User: What are the two sequences?

Model: The target is excreted virulence factor EspC from Streptomyces sp. Ag109_O5-10, possibly just one domain of it: MDMSSREIRMPLGEIVAVLQDLNEFVVSLDRLGSRQAAGTADEHTVVKFIADWDVARRLARARHVISVALDAQLSEEDNAEIDALCDQGHFYGTDGATSPSTDQSG

The starting binder is a nanobody: QVQLVESGGGLVQPGGSLRLSCAASGFKLRRYDNYWVRQAPGKGPEWLSHMKAYSSNKKYTDSVKGRFTISRDNAKNTLYLQMNSLKPDDTAVYYCVAAVPYDDDVAYWGQGTQVTVSS

A model of the two together, with the target as the first chain:
């Protein structure tokens, strides 16, 4: 399946709202990384940022905006293929994540 | 007009089986986290099982693991709960829920279907 040839239309206002959230998170996380390297932040600081900036809810809503557009404009078969691609992720676990490159040969 | 409608409840003997259905309209279930929740008389709600959006992973609470199976038919926009080896303790009103994660204001609930497990 060639996803690169498929196009989805979204209202520009929705795209900009998602972009604003993503940019705020990217810039903030980069600044937190610099503070951590300088010894002025730690994992507690990151957890506080996620809570105080409502990052989890804002990311979930951004994903939902994209999902609505996909459902409105793509077939069930195409959406099922997208779901399968998304399911290939390496999701972080509650008791420590196995890295995406962890290999167990025996 | 968003709606979730549960069906398939009823009276069943211990050890029996039932399949609950939850038909959604006005939105696509696959884009939400989908849950089955039950409420027994005099008890708080118990979140039994879920399927997250964009993940094939299925989760179950210990009390139903191995006996209940959650599934979804996206073409019919319907969520299912296959319930096997039913016990009197499974007697409750069963609800389906579709929610956006971390957003308490975006959660849709069905009206519920009664399941009674009794001799």
């Amino acid at each position: 399946m060639d996803m690169s040839s498929r196009e989805i239309r979204m209202p520009l206002g929705e795209i900009v709202a998602v972009l604003q959230d993503l940019n705020e998170f990217v810039v903030s996380l980069d600044r937190l990384g610099s503070r951590q390297a300088a010894g002025t932040a730690d994992e507690h600081t990151v957890v506080k940022f996620i809570a105080d900036w409502d990052v989890a809810r804002r990311l979930a809503r951004a994903r939902h905006v994209i999902s609505v557009a996909l459902d409105a404009q793509l077939s069930e078969e195409d959406n099922a293929e997208i779901d399968a691609l998304c399911d290939q992720g390496h999701f972080y676990g509650t008791d420590g994540a196995t890295s995406p490159s962890t290999d167990q040969s025996g | 007009q968003v709606q979730l409608v549960e069906s398939g409840g009823g009276l069943v003997q211990p050890g029996g089986s039932l399949r609950l259905s939850c038909a959604a309209s006005g939105f696509k279930l696959r884009r939400y986290d989908n849950y089955w929740v039950r409420q027994a008389p005099g008890k708080g709600p118990e979140w039994l099982s879920h399927m997250k959006a964009y993940s094939s992973n299925k989760k179950y609470t210990d009390s139903v693991k191995g006996r209940f199976t959650i599934s979804r038919d996206n073409a019919k926009n319907t969520l299912y709960l296959q319930m096997n080896s039913l016990k009197p303790d499974d007697t409750a009103v069963y609800y389906c829920v579709a929610a956006v994660p971390y957003d308490d204001d975006v959660a849709y609930w069905g009206q519920g279907t009664q399941v009674t497990v009794s001799s």

Numbering runs sequentially along each chain, not by an antibody scheme. All structures and effects described here come from computational prediction, and none is measured.

User: Where does the nanobody sit?

Model: On a mostly helical surface. One part carries the target's basic Arg57, Arg61 and Arg63, the middle holds His64, Ser67 and Val68, and another part carries the acidic Asp71, Glu76, Asp83 and Asp87. The binder's CDR3 lies near the arginines, while CDR1 and CDR2 cover the middle and reach the acids. Each trial mutates the binder and is compared with the incumbent, the best design so far.

User: What does Arg31Ser + Tyr54Arg do? In CDR1, Arg31 forms salt bridges with the target's Asp71 and Asp83. In CDR2, Tyr54 lies against the target's Arg63, Ser67 and Cys86.

Model: The modelled interaction gets much stronger, and this becomes the incumbent. Ser31 hydrogen-bonds to the target's His64 and Ser67. Arg54 takes over the Asp83 salt bridge and hydrogen-bonds to the target's Ser67 and Asn79. The binder's Asp33 also pairs with the target's Arg63. A small residue probably fits the helix better while Arg54 supplies the charge, though this trial cannot divide the credit.

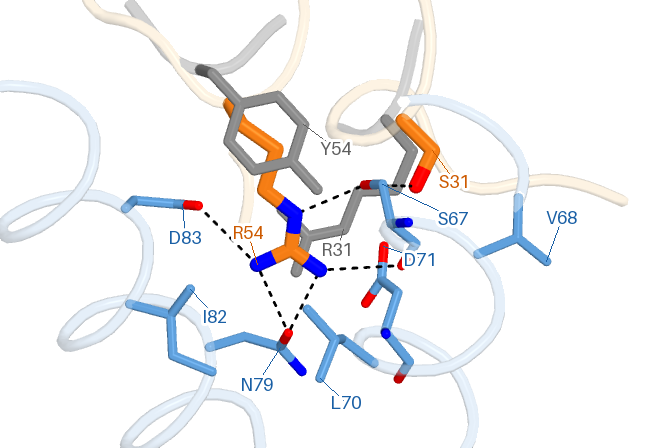
Arg31Ser + Tyr54Arg near the target's Ser67, Asn79 and Asp83, with old side chains gray, new ones orange and target residues blue. In every panel, a dashed line is a polar contact in that particular model; the text counts only contacts that most of the models share.

User: And Arg30Leu + Ser56Trp? Arg30 in CDR1 pairs with the target's Asp71, Glu76 and Asp83, and Ser56 in CDR2 hydrogen-bonds to its Asp87.

Model: That is predicted to be very damaging, so the incumbent stays. No reliable binding arrangement emerges, leaving no new contacts to interpret. Leucine cannot form salt bridges and tryptophan is far bulkier than serine, so either could be responsible.

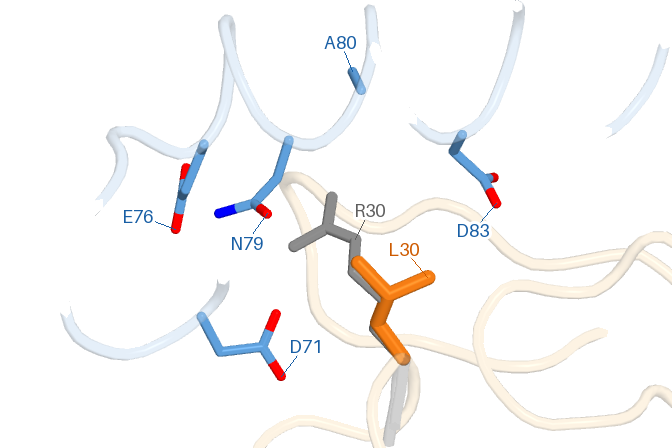
Arg30Leu beside the target's Asp71, Glu76 and Asp83.

User: What about Ser31Arg + Asp103Asn? Ser31 touches the target's His64, Ser67 and Val68, and Asp103 in CDR3 forms a salt bridge with its Arg61.

Model: This variant is predicted to bind far more weakly and is dropped. Arg31 pairs with the target's Asp71 but gives up the bonds to Ser67, while neutral Asn103 finds no lasting partner. Crowding at 31, the lost charge at 103, or both may explain it.

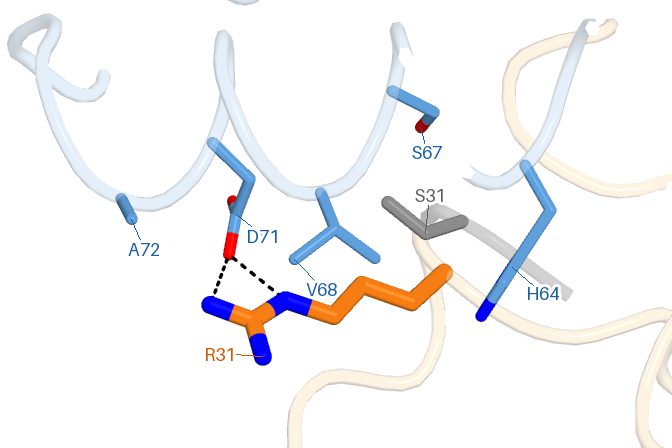
Ser31Arg near the target's His64, Ser67, Val68 and Asp71.

User: How does Asp103Glu + Val106Leu fare? Both are in CDR3, where Asp103 contacts the target's Arg57 and Arg61, and Val106 only grazes Arg61.

Model: The pair is predicted to be tolerated, without displacing the incumbent. Glu103 shifts the salt bridge to the target's Arg57, and Leu106 makes no consistent contact. With two arginines nearby, either length of acid apparently finds a partner.

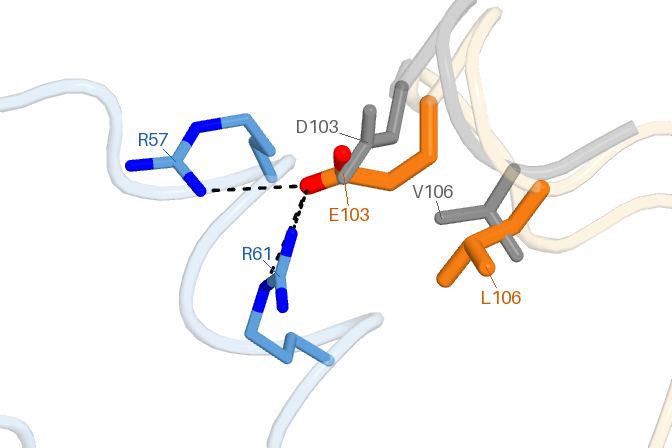
Asp103Glu + Val106Leu with the target's Arg57 and Arg61.

User: Next is Ser31Tyr + Arg54Tyr. Both old residues hydrogen-bond to the target's Ser67, and Arg54 also holds its Asn79 and Asp83.

Model: The modelled interaction gets much weaker, and neither mutation is kept. Tyr31 rests on the target's Ser67 and Asp71, and Tyr54 on its Arg63, still bonding to Ser67. The nanobody shifts, and its Arg30 trades the target's Asp71 and Glu76 for Asp87. Two rings seem unable to reproduce the polar network.

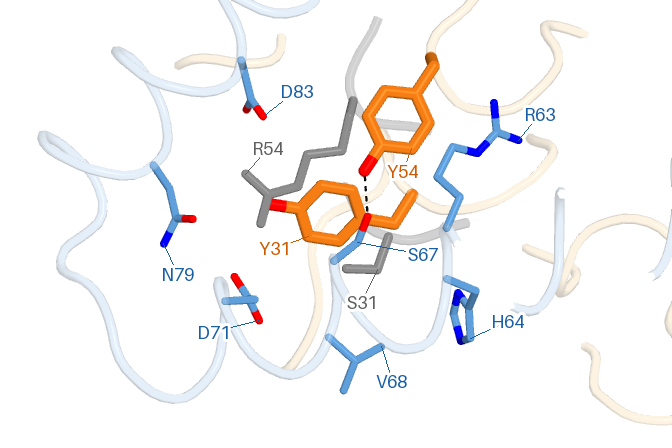
Ser31Tyr + Arg54Tyr around the target's Arg63, Ser67, Asp71 and Asp83.

User: What happens with Lys28Tyr? This CDR1 lysine rests against the target's Asp71.

Model: Predicted binding is essentially unchanged, and Lys28 stays. Tyr28 touches the target's Asp71 and Ala72. The lysine makes no salt bridge in the incumbent, which may be why its charge is dispensable.

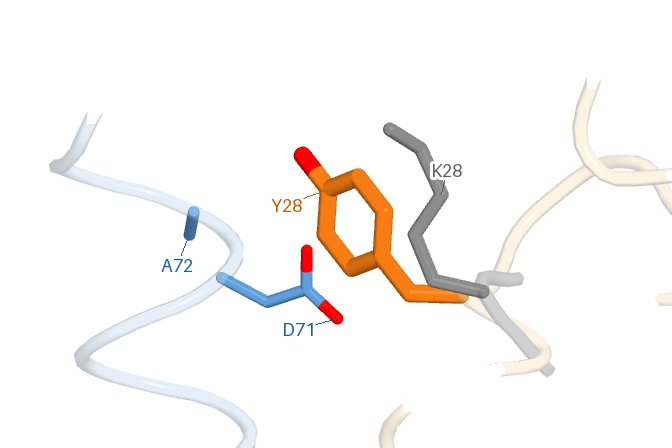
Lys28Tyr next to the target's Asp71 and Ala72.

User: And Ser31Tyr alone, replacing the serine that sits against the target's His64, Ser67 and Val68?

Model: By itself it is predicted to be severely damaging, so Ser31 remains. The nanobody has no dependable placement on the target. The likely cause is that a large ring cannot fit where the loop runs so close to the helix.

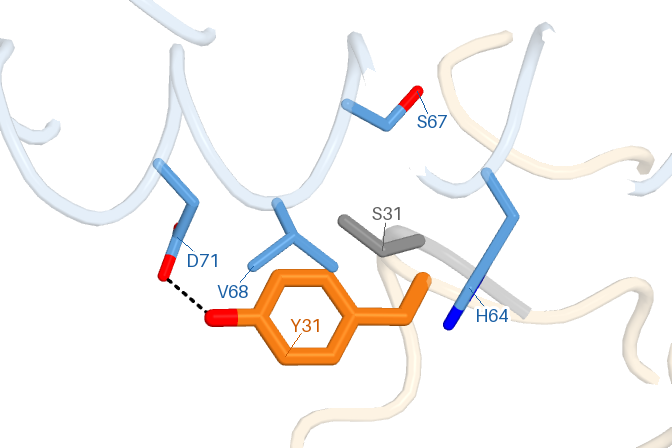
Ser31Tyr with the target's His64, Ser67, Val68 and Asp71.

User: What of Arg30Lys + Ser31Thr? Arg30 bridges the target's Asp71, Glu76 and Asp83, while Ser31 bonds to its His64 and Ser67.

Model: The design is predicted to bind much more weakly and is set aside. Lys30 only brushes the target and forms none of those salt bridges. Thr31 keeps the backbone bond to the target's His64 but loses the bonds to Ser67. Arginine's broad guanidinium group may engage several acids in a way lysine cannot, although the two mutations are not separated.

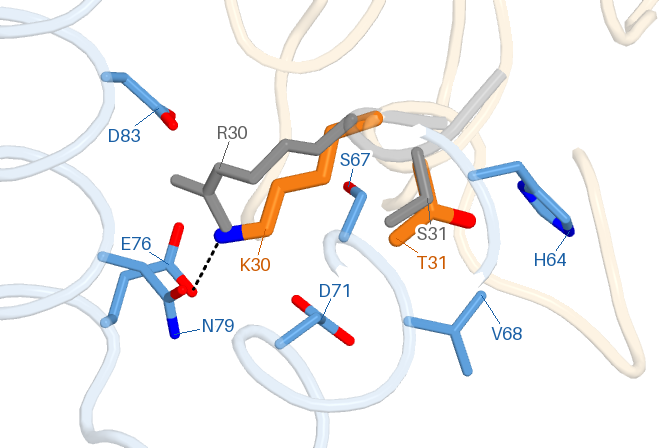
Arg30Lys + Ser31Thr near the target's Ser67, Asp71, Glu76 and Asp83.

User: In CDR2, what does Ser55Tyr + Ser56Thr do? Ser55 hardly reaches the target's Asp87, and Ser56 hydrogen-bonds to it.

Model: The modelled interaction holds about level, and the incumbent stands. Thr56 preserves the hydrogen bonds, and Tyr55 lies against the target's Asp87 and Phe91. The binder's Arg54 loses packing on the target's Ser67 and Leu70, so gains and losses may cancel.

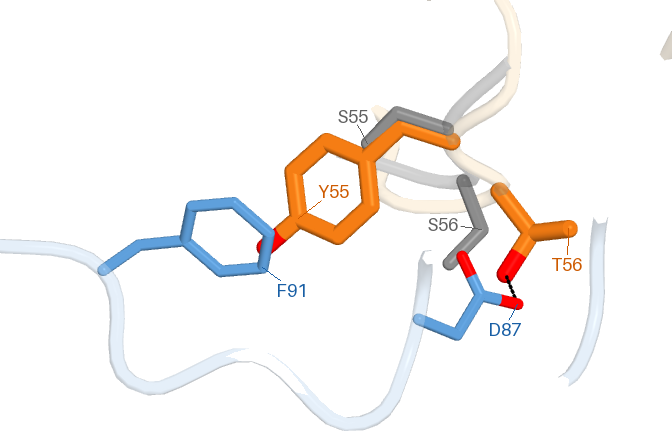
Ser55Tyr + Ser56Thr beside the target's Asp87 and Phe91.

User: And Tyr32Phe + Ala53Pro? Tyr32 in CDR1 leans on the target's His64, and Ala53 in CDR2 just skims its Arg63.

Model: These are predicted to be tolerated, but are not carried forward. Phe32 still meets the target's His64, suggesting the hydroxyl is unnecessary. Pro53 contacts the target's Arg63, while the binder's Asp33 loses its salt bridge there.

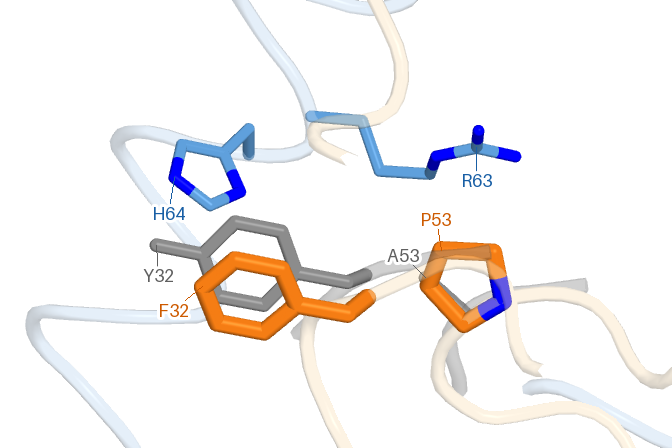
Tyr32Phe + Ala53Pro with the target's Arg63 and His64.

User: What about Tyr35Leu, at a CDR1 position with no persistent target contact?

Model: The prediction shows no real change, so Tyr35 stays. Leu35 makes no stable contact either, and the position probably contributes little directly.

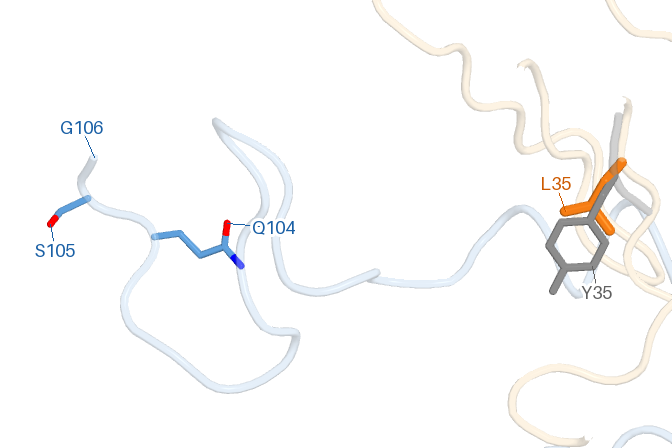
Tyr35Leu with the target's Gln104, Ser105 and Gly106.

User: How about Ser55Gly + Asn57Arg in CDR2? Ser55 is at the fringe of the target's Asp87, and Asn57 has no regular partner.

Model: Together they are predicted to be advantageous, giving a new incumbent. The binder's Arg57 hydrogen-bonds to the backbone of the target's Asp87 and lies against its Phe91. Gly55 makes only glancing contact. Arginine's reach plausibly extends the interface, and glycine may help the loop turn, but neither is tested alone.

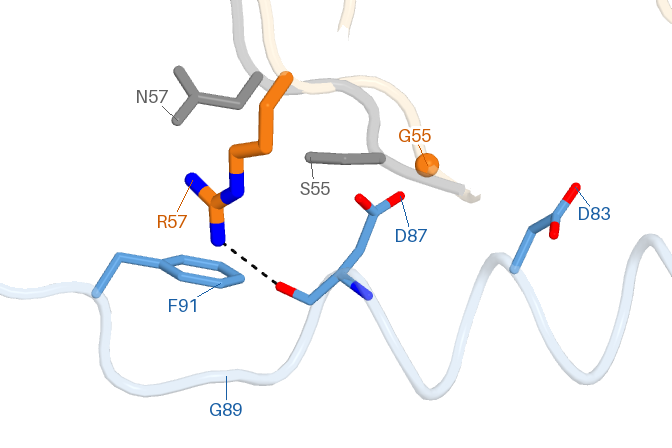
Ser55Gly + Asn57Arg near the target's Asp83, Asp87 and Phe91.

User: Then Lys52Gly? This CDR2 lysine has no sustained contact with the target.

Model: The variant is predicted to bind more tightly and becomes the incumbent. Gly52 has no steady contact either, but the binder's Arg57 exchanges its backbone bond for a salt bridge with the target's Asp87, despite coming close to the target's like-charged Arg63. The effect looks indirect: removing a long, positive neighbor may let that arginine settle differently.

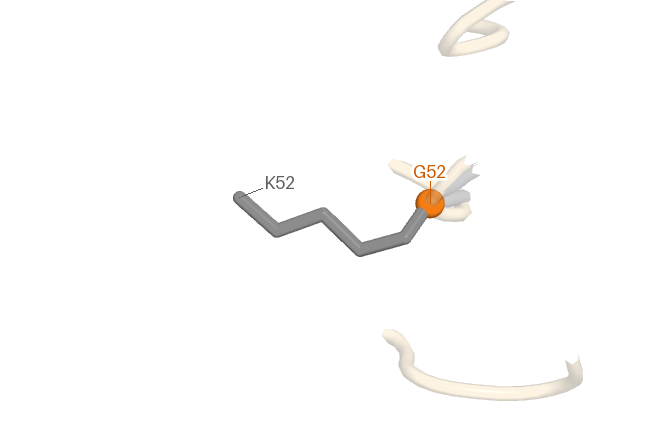
Lys52Gly, with no target residue near enough to be drawn.

User: What does Arg54Leu + Pro101Tyr do? Arg54 engages the target's Ser67, Asn79, Asp83 and Cys86, and Pro101 in CDR3 sits on its Ala60.

Model: The modelled interaction gets far weaker, and both are discarded. Leu54 touches the target's Arg63, Ser67 and Cys86 without any polar bonds, and Tyr101 spreads over its Ala56, Arg57 and Ala60. The binder's Arg30 also loses the target's Glu76. The missing polar network is a likely cause, though replacing proline could contribute.

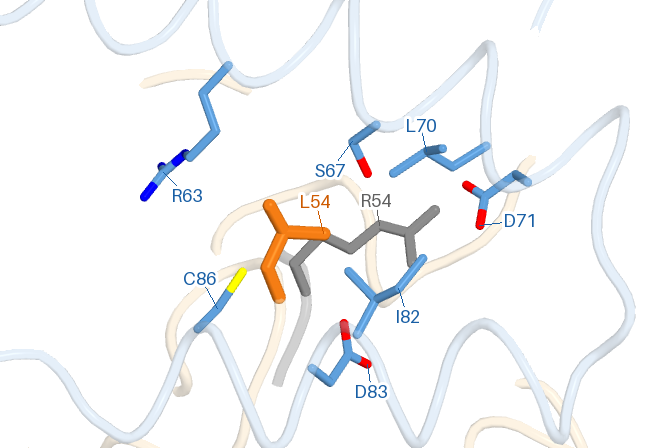
Arg54Leu among the target's Arg63, Ser67, Asp83 and Cys86.

User: And Ser31Arg + Gly55Ser? Ser31 bonds to the target's His64 and Ser67, while Gly55 lightly touches its Asp83 and Asp87.

Model: The predicted damage is large, so the incumbent is retained. Arg31 again pairs with the target's Asp71, and Ser55 bonds to its Asp87, but binder positions 31 and 54 each lose a hydrogen bond to the target's Ser67. Since earlier incumbents accommodate Ser55, bulk at 31 is the likelier cause.

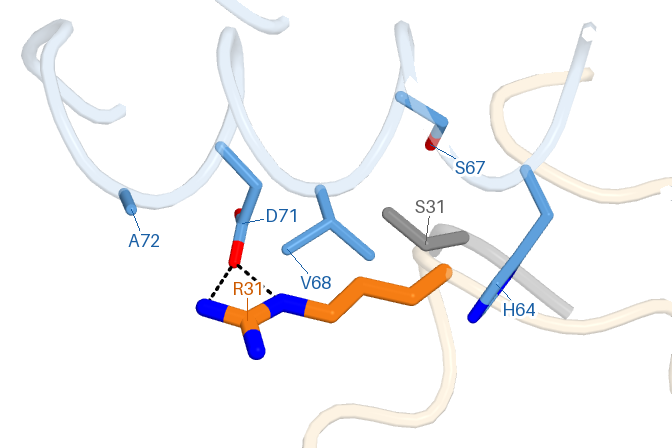
Ser31Arg against the target's His64, Ser67, Val68 and Asp71.

User: What about Arg54Tyr alone? The arginine hydrogen-bonds to the target's Ser67 and Asn79 and pairs with its Asp83.

Model: Much weaker binding is predicted, and Arg54 stays. Tyr54 lies on the target's Arg63, Ser67 and Cys86 and bonds to Ser67, but the links to Asn79 and Asp83 disappear. The binder's Arg57 also loses its salt bridge. This single mutation suggests that packing cannot replace arginine's charge and multiple hydrogen-bond donors here.

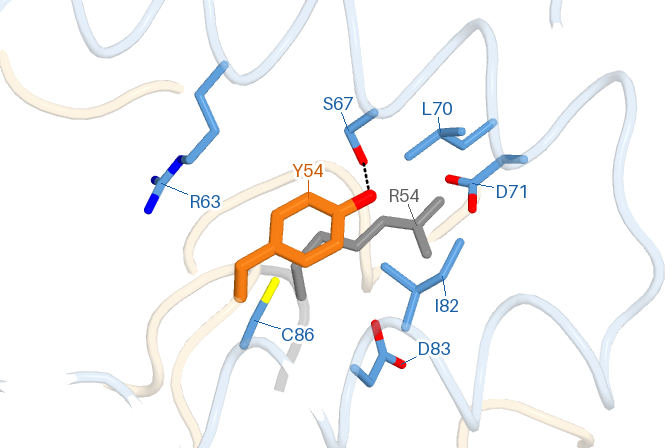
Arg54Tyr with the target's Arg63, Ser67, Asp83 and Cys86.

User: And Ser31Val, where the serine bonds to the target's His64 through its backbone and also to Ser67?

Model: Valine is predicted to be tolerated, with no gain, so Ser31 is kept. Val31 retains the backbone bond and nestles against the target's His64, Ser67, Val68 and Asp71. Small size therefore seems to matter more than the hydroxyl. Threonine is similar in size, which points toward Lys30 as the trouble in Arg30Lys + Ser31Thr.

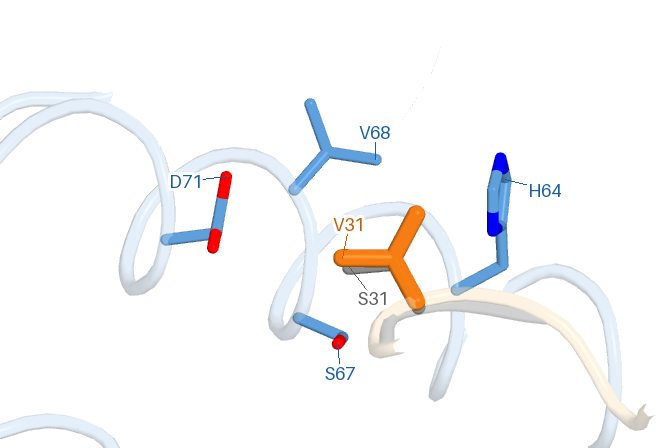
Ser31Val beside the target's His64, Ser67, Val68 and Asp71.

User: Which design is best overall?

Model: The one carrying Arg31Ser + Lys52Gly + Tyr54Arg + Ser55Gly + Asn57Arg. It is predicted to bind far more tightly than the start, with a confidently modelled interface: QVQLVESGGGLVQPGGSLRLSCAASGFKLRSYDNYWVRQAPGKGPEWLSHMGARGSRKKYTDSVKGRFTISRDNAKNTLYLQMNSLKPDDTAVYYCVAAVPYDDDVAYWGQGTQVTVSS

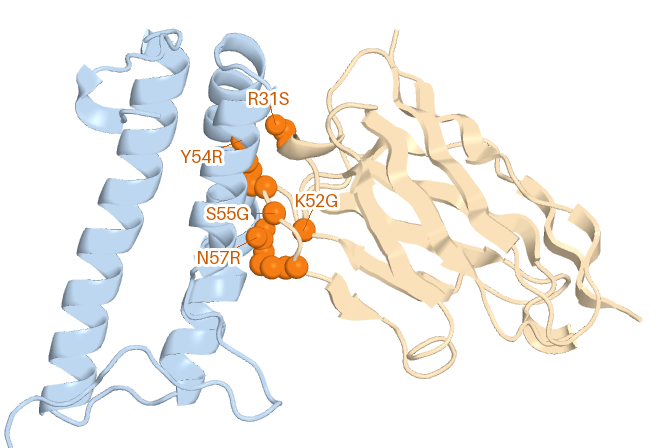
The final complex, with the target pale blue, the binder pale orange and side chains that differ from the start as orange spheres.

User: So what does this target want from a binder?

Model: The predictions favor arginines facing the acidic patch, with a small residue against the central helix. The best evidence is for binder Arg54, linking the target's Ser67, Asn79 and Asp83, and for serine or valine at 31, whose backbone bonds to the target's His64. Binder Arg30, spanning the target's Asp71, Glu76 and Asp83, also looks central, though it is only changed alongside other residues.

In CDR2, the predictions favor glycine at 52 and the Gly55 and Arg57 combination, with serine or threonine at 56 bonding to the target's Asp87. An aromatic ring at 32 suits the target's His64, and an acid at 103 suits its arginines. Binder positions 28 and 35 appear more permissive.

The changes to avoid, on these predictions, are bulky residues at 31, tyrosine and probably leucine at 54, and probably any loss of Arg30, even to lysine.